Binding a loop-rich surface on a cyclophilin-type domain

A protein surface built largely from loops poses a mixed chemical problem. Its exposed proline rings and aliphatic side chains offer nonpolar area to bury, but they lie among backbone amides and charged groups that need new partners when water is displaced. The site in this case, on a PPIase cyclophilin-type domain-containing protein from Marchantiales, combined such a loop with an arginine-bearing helix. The binder was a helical minibinder of 64 residues. All structures and outcomes described here were computed predictions, and none was measured experimentally.

Target sequence: MESRTGSWMKMMMAGGRTEDSGGWQRVFLLAVVFCTARFCHAEIGSREDAFVGYSEKSYKKTVFPAPRHGNEFLIFSTRFGDIRVELLPESSPNAVKYMKSLVTQRLMDGCSFYRAEPAGPTIDEGRDSIRPGYALVQGGLYSCGRQETKNLHVETAVNNTKGAVSLITGTSEFFFNLEAHPEWDGSFSVFGKVVDIDSWNVLRRIVALPTRQEAHSSGTILRMLQSPVPFKTRLELPTPIQGS

Starting binder sequence: PQPRNMSLEQVLKRLRDYYKKYPEQLIETLGDDIEKEISQYSFGFTDEEFEEAKKFMEELAKEL

Backbone model:
Amino acid sequence: MESRTGSWMKMMMAGGRTEDSGGWQRVFLLAVVFCTARFCHAEIGSREDAFVGYSEKSYKKTVFPAPRHGNEFLIFSTRFGDIRVELLPESSPNAVKYMKSLVTQRLMDGCSFYRAEPAGPTIDEGRDSIRPGYALVQGGLYSCGRQETKNLHVETAVNNTKGAVSLITGTSEFFFNLEAHPEWDGSFSVFGKVVDIDSWNVLRRIVALPTRQEAHSSGTILRMLQSPVPFKTRLELPTPIQGS
Amino acid sequence: PQPRNMSLEQVLKRLRDYYKKYPEQLIETLGDDIEKEISQYSFGFTDEEFEEAKKFMEELAKEL
């Protein structure tokens, strides 16, 4: 896939026409919308890679690769449970360092997930067409009044696969990929991945919560959680390797 | 609830066209109660419309 990354960056940059002097962070905070306007599934071998009809049990099992030994976890604790994110410091060292600094400085205390976009067909208020959902859960320092511009070089070693967690370029905001988004590869630093089904189910519960629709200055309709989901964060070291 | 500008019939016609393009997504929608709940919010269905749409999607999956 991948070869379209530059085209998505141009689309995101062009969408930056909302560049009133105070608006750049909000434009980047919401710029994921431009990249999601073209729902392109490049992931082959999803949980539907073999035709099975619509047997529910065959499709509900999402397989998460075992975490790598020695990697730390970033834990988001919510009222629905914990979301465990394996950090990927070898692939995205700068984004990981930044996210860990937010945790250790307690800068995410009082922050929330504030935007939730379902996968699948979506109808926007006042529109008469069906579009692919943007398929993400987004949070960050915007929700707690601490948003900042963060100019990290984009780290492209990991693709935006289902369960990948990405830092929005130029911002303090991040999102969970609820579907593969190959159209976003190379545009956002993937700093972590969801590691288990319990975490995945928390994300799915969040995306099912009621939203209100908010028009971005670009004309894209965003789904903002009516009641943002607060979280606390912590770092969790991997289980120490025993002599066994 | 989200208002919509289309009749149930119009929504279902567009859903058929959508799932012909993305048949893998139909299976996901049928396979999880959470996805069914999201569909109700996304389309602004009443409870009665949602049950009709669910039956429509189950029959559509047999065609695809």

In the starting model, V11, R14, L15, Y18 and Y19 of the binder's first helix lay against the target loop that includes P121, I123 and I130. The binder's third helix reached the same loop through F43, while its I34, E35 and I38 met the target helix around R204. Each round edited the best design so far, called the reference, beginning with this one.

Round 1. In the variant with Y18→F and L30→V, the association with the target was predicted to be far weaker than in the reference. Y18, in helix 1, had rested against target G120, P121, I130 and P132, whereas L30, in helix 2, had no lasting contact. The variant could not be placed reliably on the target. Loss of the tyrosine hydroxyl may have mattered, or the β-branched valine may have unsettled its helix, but the two effects could not be separated. Neither edit was kept.

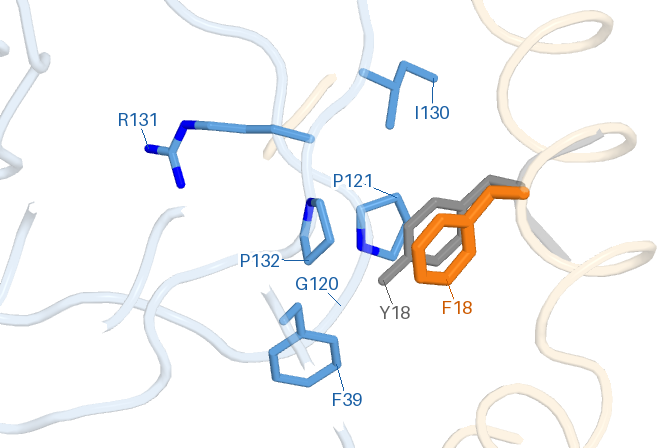
Y18→F, laid onto the reference pose near target G120, P121, I130 and P132, with the old side chain in gray, the new one in orange and target residues in blue. In every panel, a dashed line is a polar contact in that particular model; the discussion ignores those that don't recur across predictions.

Round 2. Carrying Q2→I and I34→V, the binder was expected to bind far worse than the reference. Q2, in the N-terminal loop, had formed hydrogen bonds with target T211 and Q213, and I34 had leaned on target R204 and R205. An isoleucine side chain cannot form hydrogen bonds, and valine offers less surface to the arginines' aliphatic stems. Either loss could have contributed, but no dependable binding geometry emerged, and the pair was dropped.

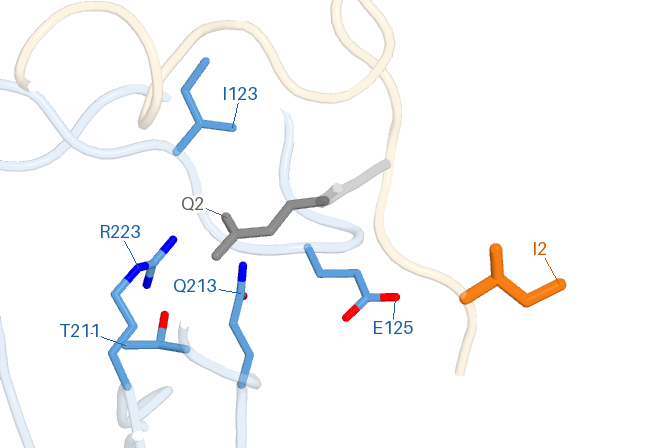
Q2→I, superimposed on the reference pose, with target E125, T211 and Q213.

Round 3. Q10→E and R14→Q, placed together in helix 1, seemed favorable to predicted binding. R14 had touched target I130 and formed a hydrogen bond to the backbone of target D128. Q14 preserved both interactions, added a hydrogen bond to the I130 backbone and also touched target S129. An amide can both donate and accept hydrogen bonds, which plausibly suited this exposed backbone. As the binder shifted, its Y41 bonded to the backbone of target T211 and its F43 reached target I130. Position 10 made no steady contact in either form, although an effect of its new charge could not be excluded. Both edits entered the reference.

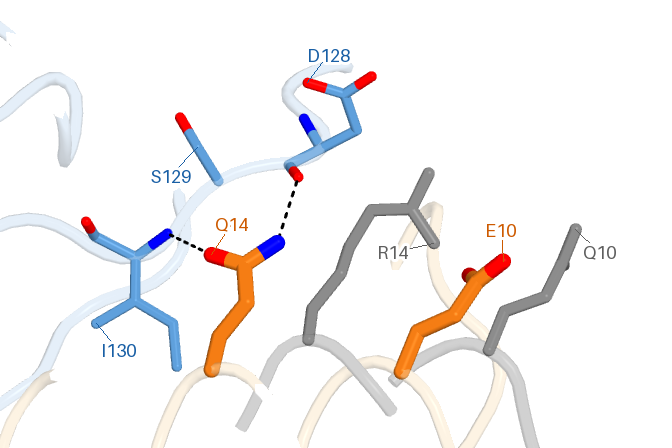
R14→Q and Q10→E, shown with target D128, S129 and I130.

Round 4. The variant with F43→G and E63→K was computed to bind less strongly than the reference. F43 had covered target P121, I123 and I130, and glycine retained none of these contacts. Position 63, in helix 4, engaged the target neither before nor after. The binder moved, its I34 and I38 parting from target R204 and A208, respectively. Lost nonpolar cover at position 43 was the likelier cause, though it was not tested alone. The reference stood.

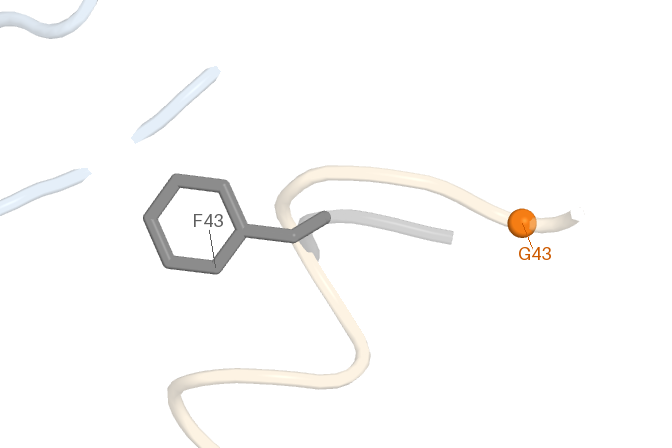
F43→G, with the previous binder laid onto the new pose and no target residue near enough to draw.

Round 5. Introducing M6→R and L15→M greatly lowered the predicted affinity. M6, in the loop before helix 1, had lain against target I123 and D128, and L15 against target P121 and I130. Arginine might in principle have paired with the aspartate, but it also brought charge beside a hydrophobic patch, while methionine replaced a compact branched group with a flexible chain. With no credible model of the bound variant, these explanations remained conjecture. Both edits were discarded.

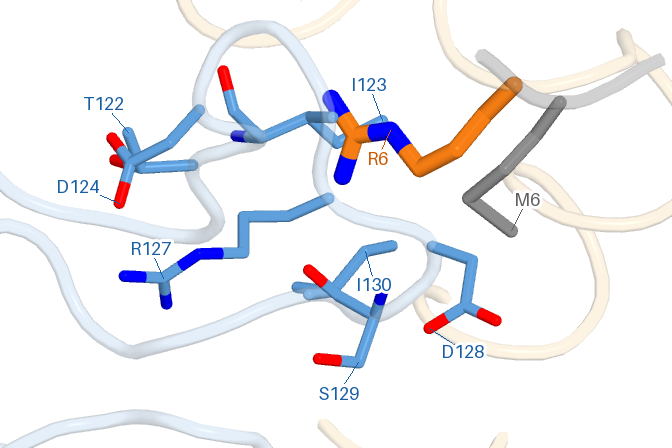
M6→R, overlaid on the reference pose, with target I123, D124, D128 and I130.

Round 6. The likely effect of E10→Q and Y19→W was weaker modelled binding. Both lay in helix 1, where position 10 still had no regular partner and W19 touched target P121 as tyrosine had. The binder shifted, however, losing the salt bridge from its E28 to target K162 and the contacts that its Y41 and F43 had gained in round 3. The bulkier indole may have displaced it, or the charge at position 10 may have been useful at a distance. The reference retained E10 and Y19.

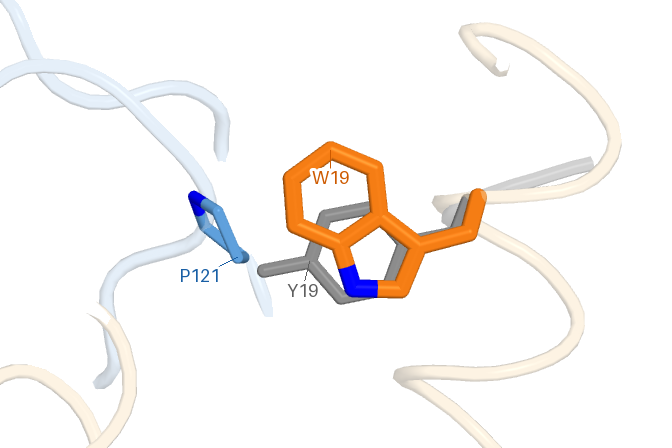
Y19→W beside target P121, with the previous binder fitted onto the new pose.

Round 7. In the F43→M variant, the hold on the target was predicted to be far stronger than in the reference. Methionine stayed on target P121 and I123 but gave up I130, so its own contacts hardly explained the gain. In the adjusted pose, however, the neighboring binder residue S42 settled against target P118, bonded to the backbone of target P121 and formed a backbone-to-backbone hydrogen bond with target I123. Replacing a rigid ring with a pliable nonpolar chain probably let helix 3 fit the loop more closely. This variant became the reference.

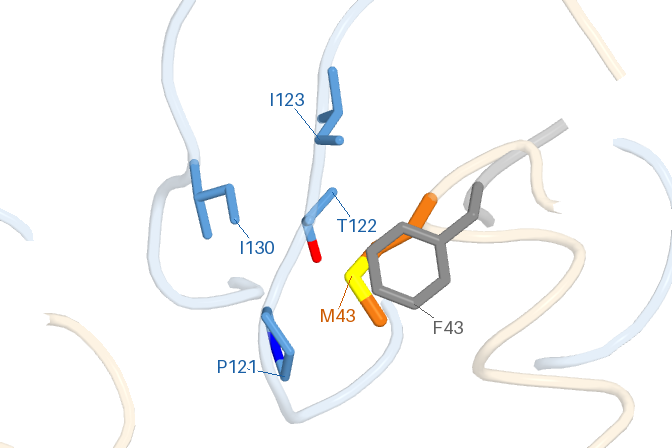
F43→M, with target P121, T122, I123 and I130.

Round 8. Carrying A61→W in helix 4, the binder was modelled as binding far worse than the reference. Neither side chain made a persistent target contact, so the effect appeared indirect. The binder's N5, V11 and I34 left target G126, I123 and R204, respectively, and new contacts, such as binder I27 on target Y54, evidently did not compensate. The large indole may have disturbed the arrangement of the binder's helices. Alanine was retained.

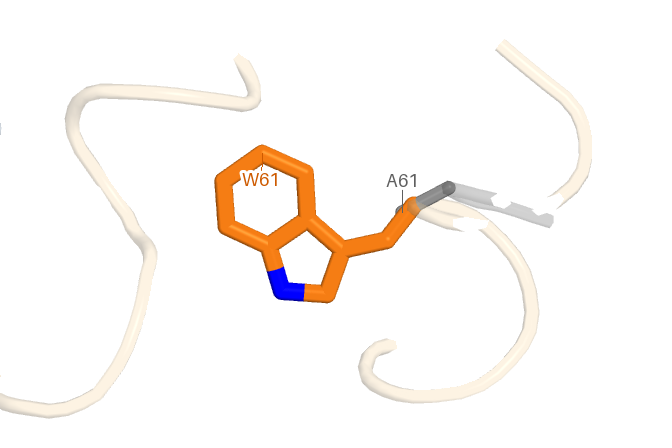
A61→W, with the previous binder superimposed on the new pose and no target residue within drawing range.

Round 9. R4→V, when placed in the reference, appeared strongly unfavorable to computed binding. Both residues touched target I123 from the N-terminal loop, leaving the result unexplained locally. The binder slid, bringing its E37 and Y41 to target P121 while its N5, V11 and I34 lost the same contacts as in round 8. This resemblance suggested that edits at opposite ends of the chain had tipped it into a similar, poorer position. R4 stayed.

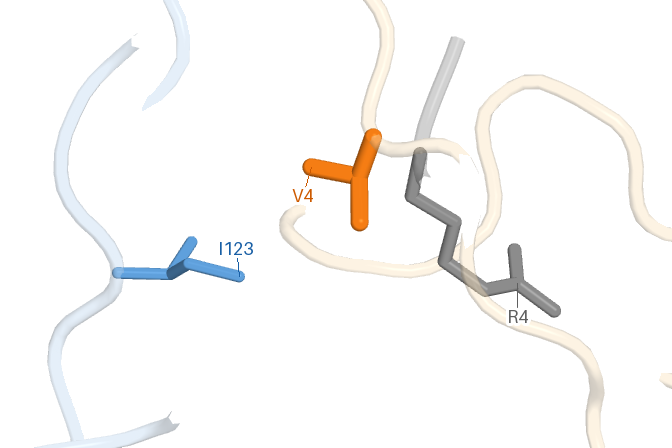
R4→V next to target I123, with the previous binder laid onto the new pose.

Round 10. The variant with Q2→R and S39→L was predicted to bind the target more strongly than the reference. Q2 by then only grazed target E125 and Q213, and R2 found no stable partner. In helix 3, S39 had made no regular contact, whereas leucine reached target P121. Binder M43 also spread onto target T122 and I130, although binder Y22 and E28 lost target P132 and K162, respectively. Fuller burial of the proline ring was a reasonable explanation, but the leucine was not tested alone. Both edits were carried forward.

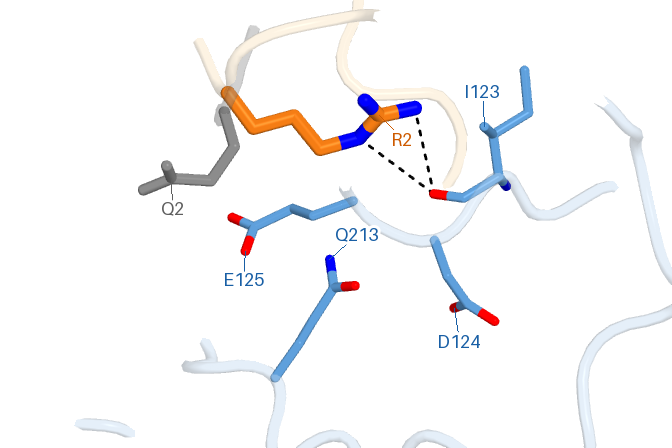
Q2→R, shown with target I123, D124, E125 and Q213.

Round 11. Introducing D32→P sharply lowered the expected affinity. From the loop between helices 2 and 3, D32 had formed a salt bridge with target R204 and had both touched and hydrogen-bonded to target Y59. Proline kept only the packing against Y59. Because the overall pose held, the missing carboxylate interactions were the probable cause, perhaps compounded by proline's restriction of the backbone. The edit was rejected.

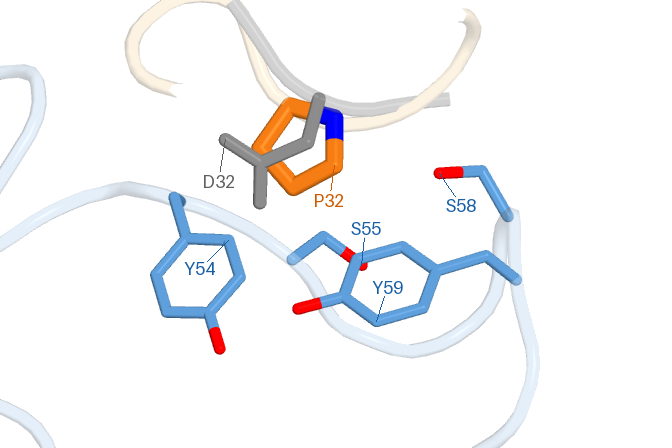
D32→P near target Y54, S55, S58 and Y59, with the previous binder overlaid on the new pose.

Round 12. The predicted effect of Y18→Q and M43→I was much weaker binding. Both original residues had covered target P121 and I130, one from helix 1 and the other from helix 3. Glutamine lacks tyrosine's flat aromatic face, and isoleucine is shorter and stiffer than methionine, so either could have loosened the grip on the loop. The variant yielded no trustworthy pose from which to judge, and the reference was unchanged.

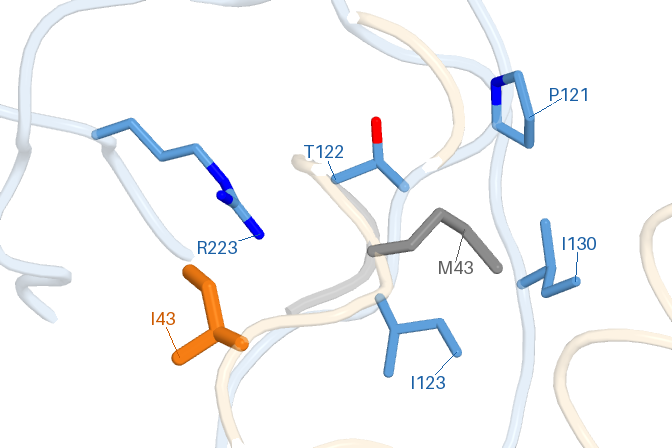
M43→I, laid onto the reference pose, with target P121, T122, I123 and I130.

Round 13. In the D32→R variant, the modelled association was weaker than in the reference. Arginine preserved none of the aspartate's interactions with target Y59 and R204, and the binder shifted. A positive group would presumably be repelled by R204. Together with round 11, this pointed to the value of the carboxylate, though the contacts did not explain why arginine cost less than proline. D32 remained.

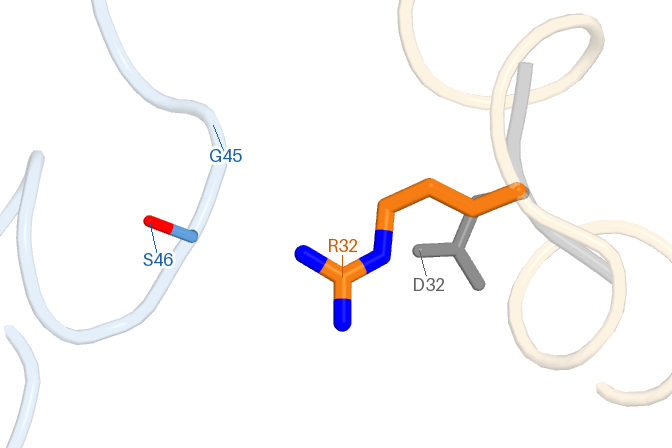
D32→R with target G45 and S46, the previous binder being fitted onto the new pose.

Round 14. Carrying L30→M, the binder was expected to bind about as well as the reference. L30, in helix 2, had by then come to rest on target Y54. Methionine let that contact go, and binder Y18 lost touch with target G120. Neither contact therefore seemed essential, but the edit brought no clear advantage and was not adopted.

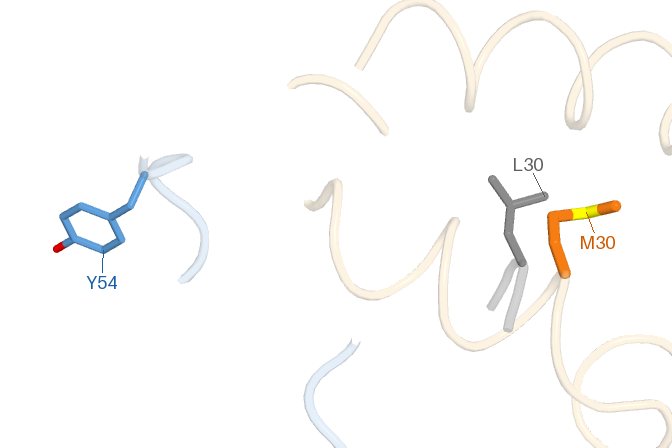
L30→M, shown with target Y54.

Round 15. S42→E and M43→F, placed together in helix 3, seemed inconsequential for predicted binding. E42 exchanged serine's hydrogen bonds to the target backbone for a hydrogen bond to target T122 and a salt bridge with target R223. F43 touched the same target residues as methionine, while the pose shifted and binder L39 left target P121. The new polar interactions may have offset the losses, including any cost of restoring phenylalanine. The reference was kept.

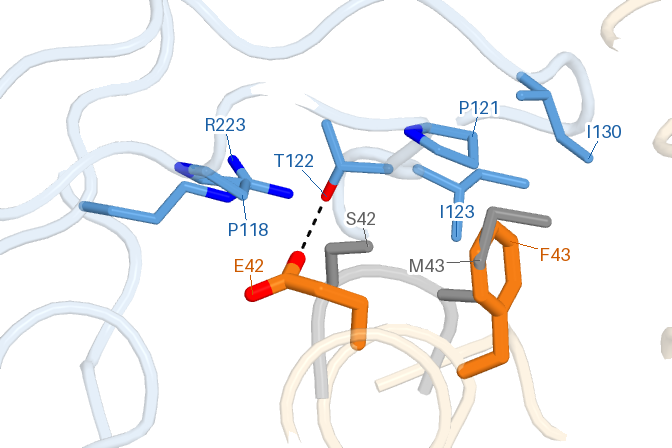
S42→E and M43→F, shown with target P118, P121, T122, I123, I130 and R223.

The best design overall was thus the one from round 10, carrying Q2→R, Q10→E, R14→Q, S39→L and F43→M. It was predicted to bind far better than the starting binder, and its interface was modelled with confidence.

Final binder sequence: PRPRNMSLEEVLKQLRDYYKKYPEQLIETLGDDIEKEILQYSMGFTDEEFEEAKKFMEELAKEL

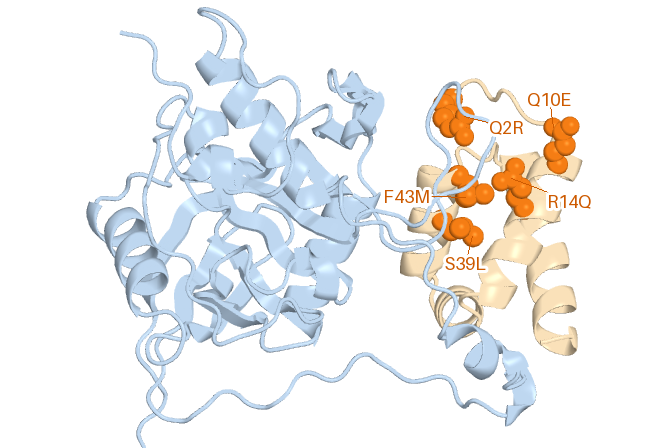
The whole final complex, with the target in pale blue, the binder in pale orange and the side chains that differ from the start as orange spheres.

The predictions favored a binder that enclosed target P121, I123 and I130 in aliphatic and aromatic side chains, supplied by V11, L15, Y18, Y19, L39 and M43. The clearest single preference was for flexible methionine over phenylalanine at binder position 43, at least with serine beside it. Around this patch, the favored designs met the target's backbone with the neutral polar residues Q14 and S42, although E42 with F43 served about equally well. A second anchor called for aspartate at binder position 32, facing target Y59 and R204, with binder I34, E35 and I38 along the target helix.

The predictions disfavored proline or arginine at binder position 32, tryptophan at 61 and valine at 4, the last two showing that an edit could be costly without changing its own target contacts. Glycine or isoleucine at 43, and the replacements tried at 6, 15, 18, 19 and 34, also warranted caution, though each was seen only alongside another edit.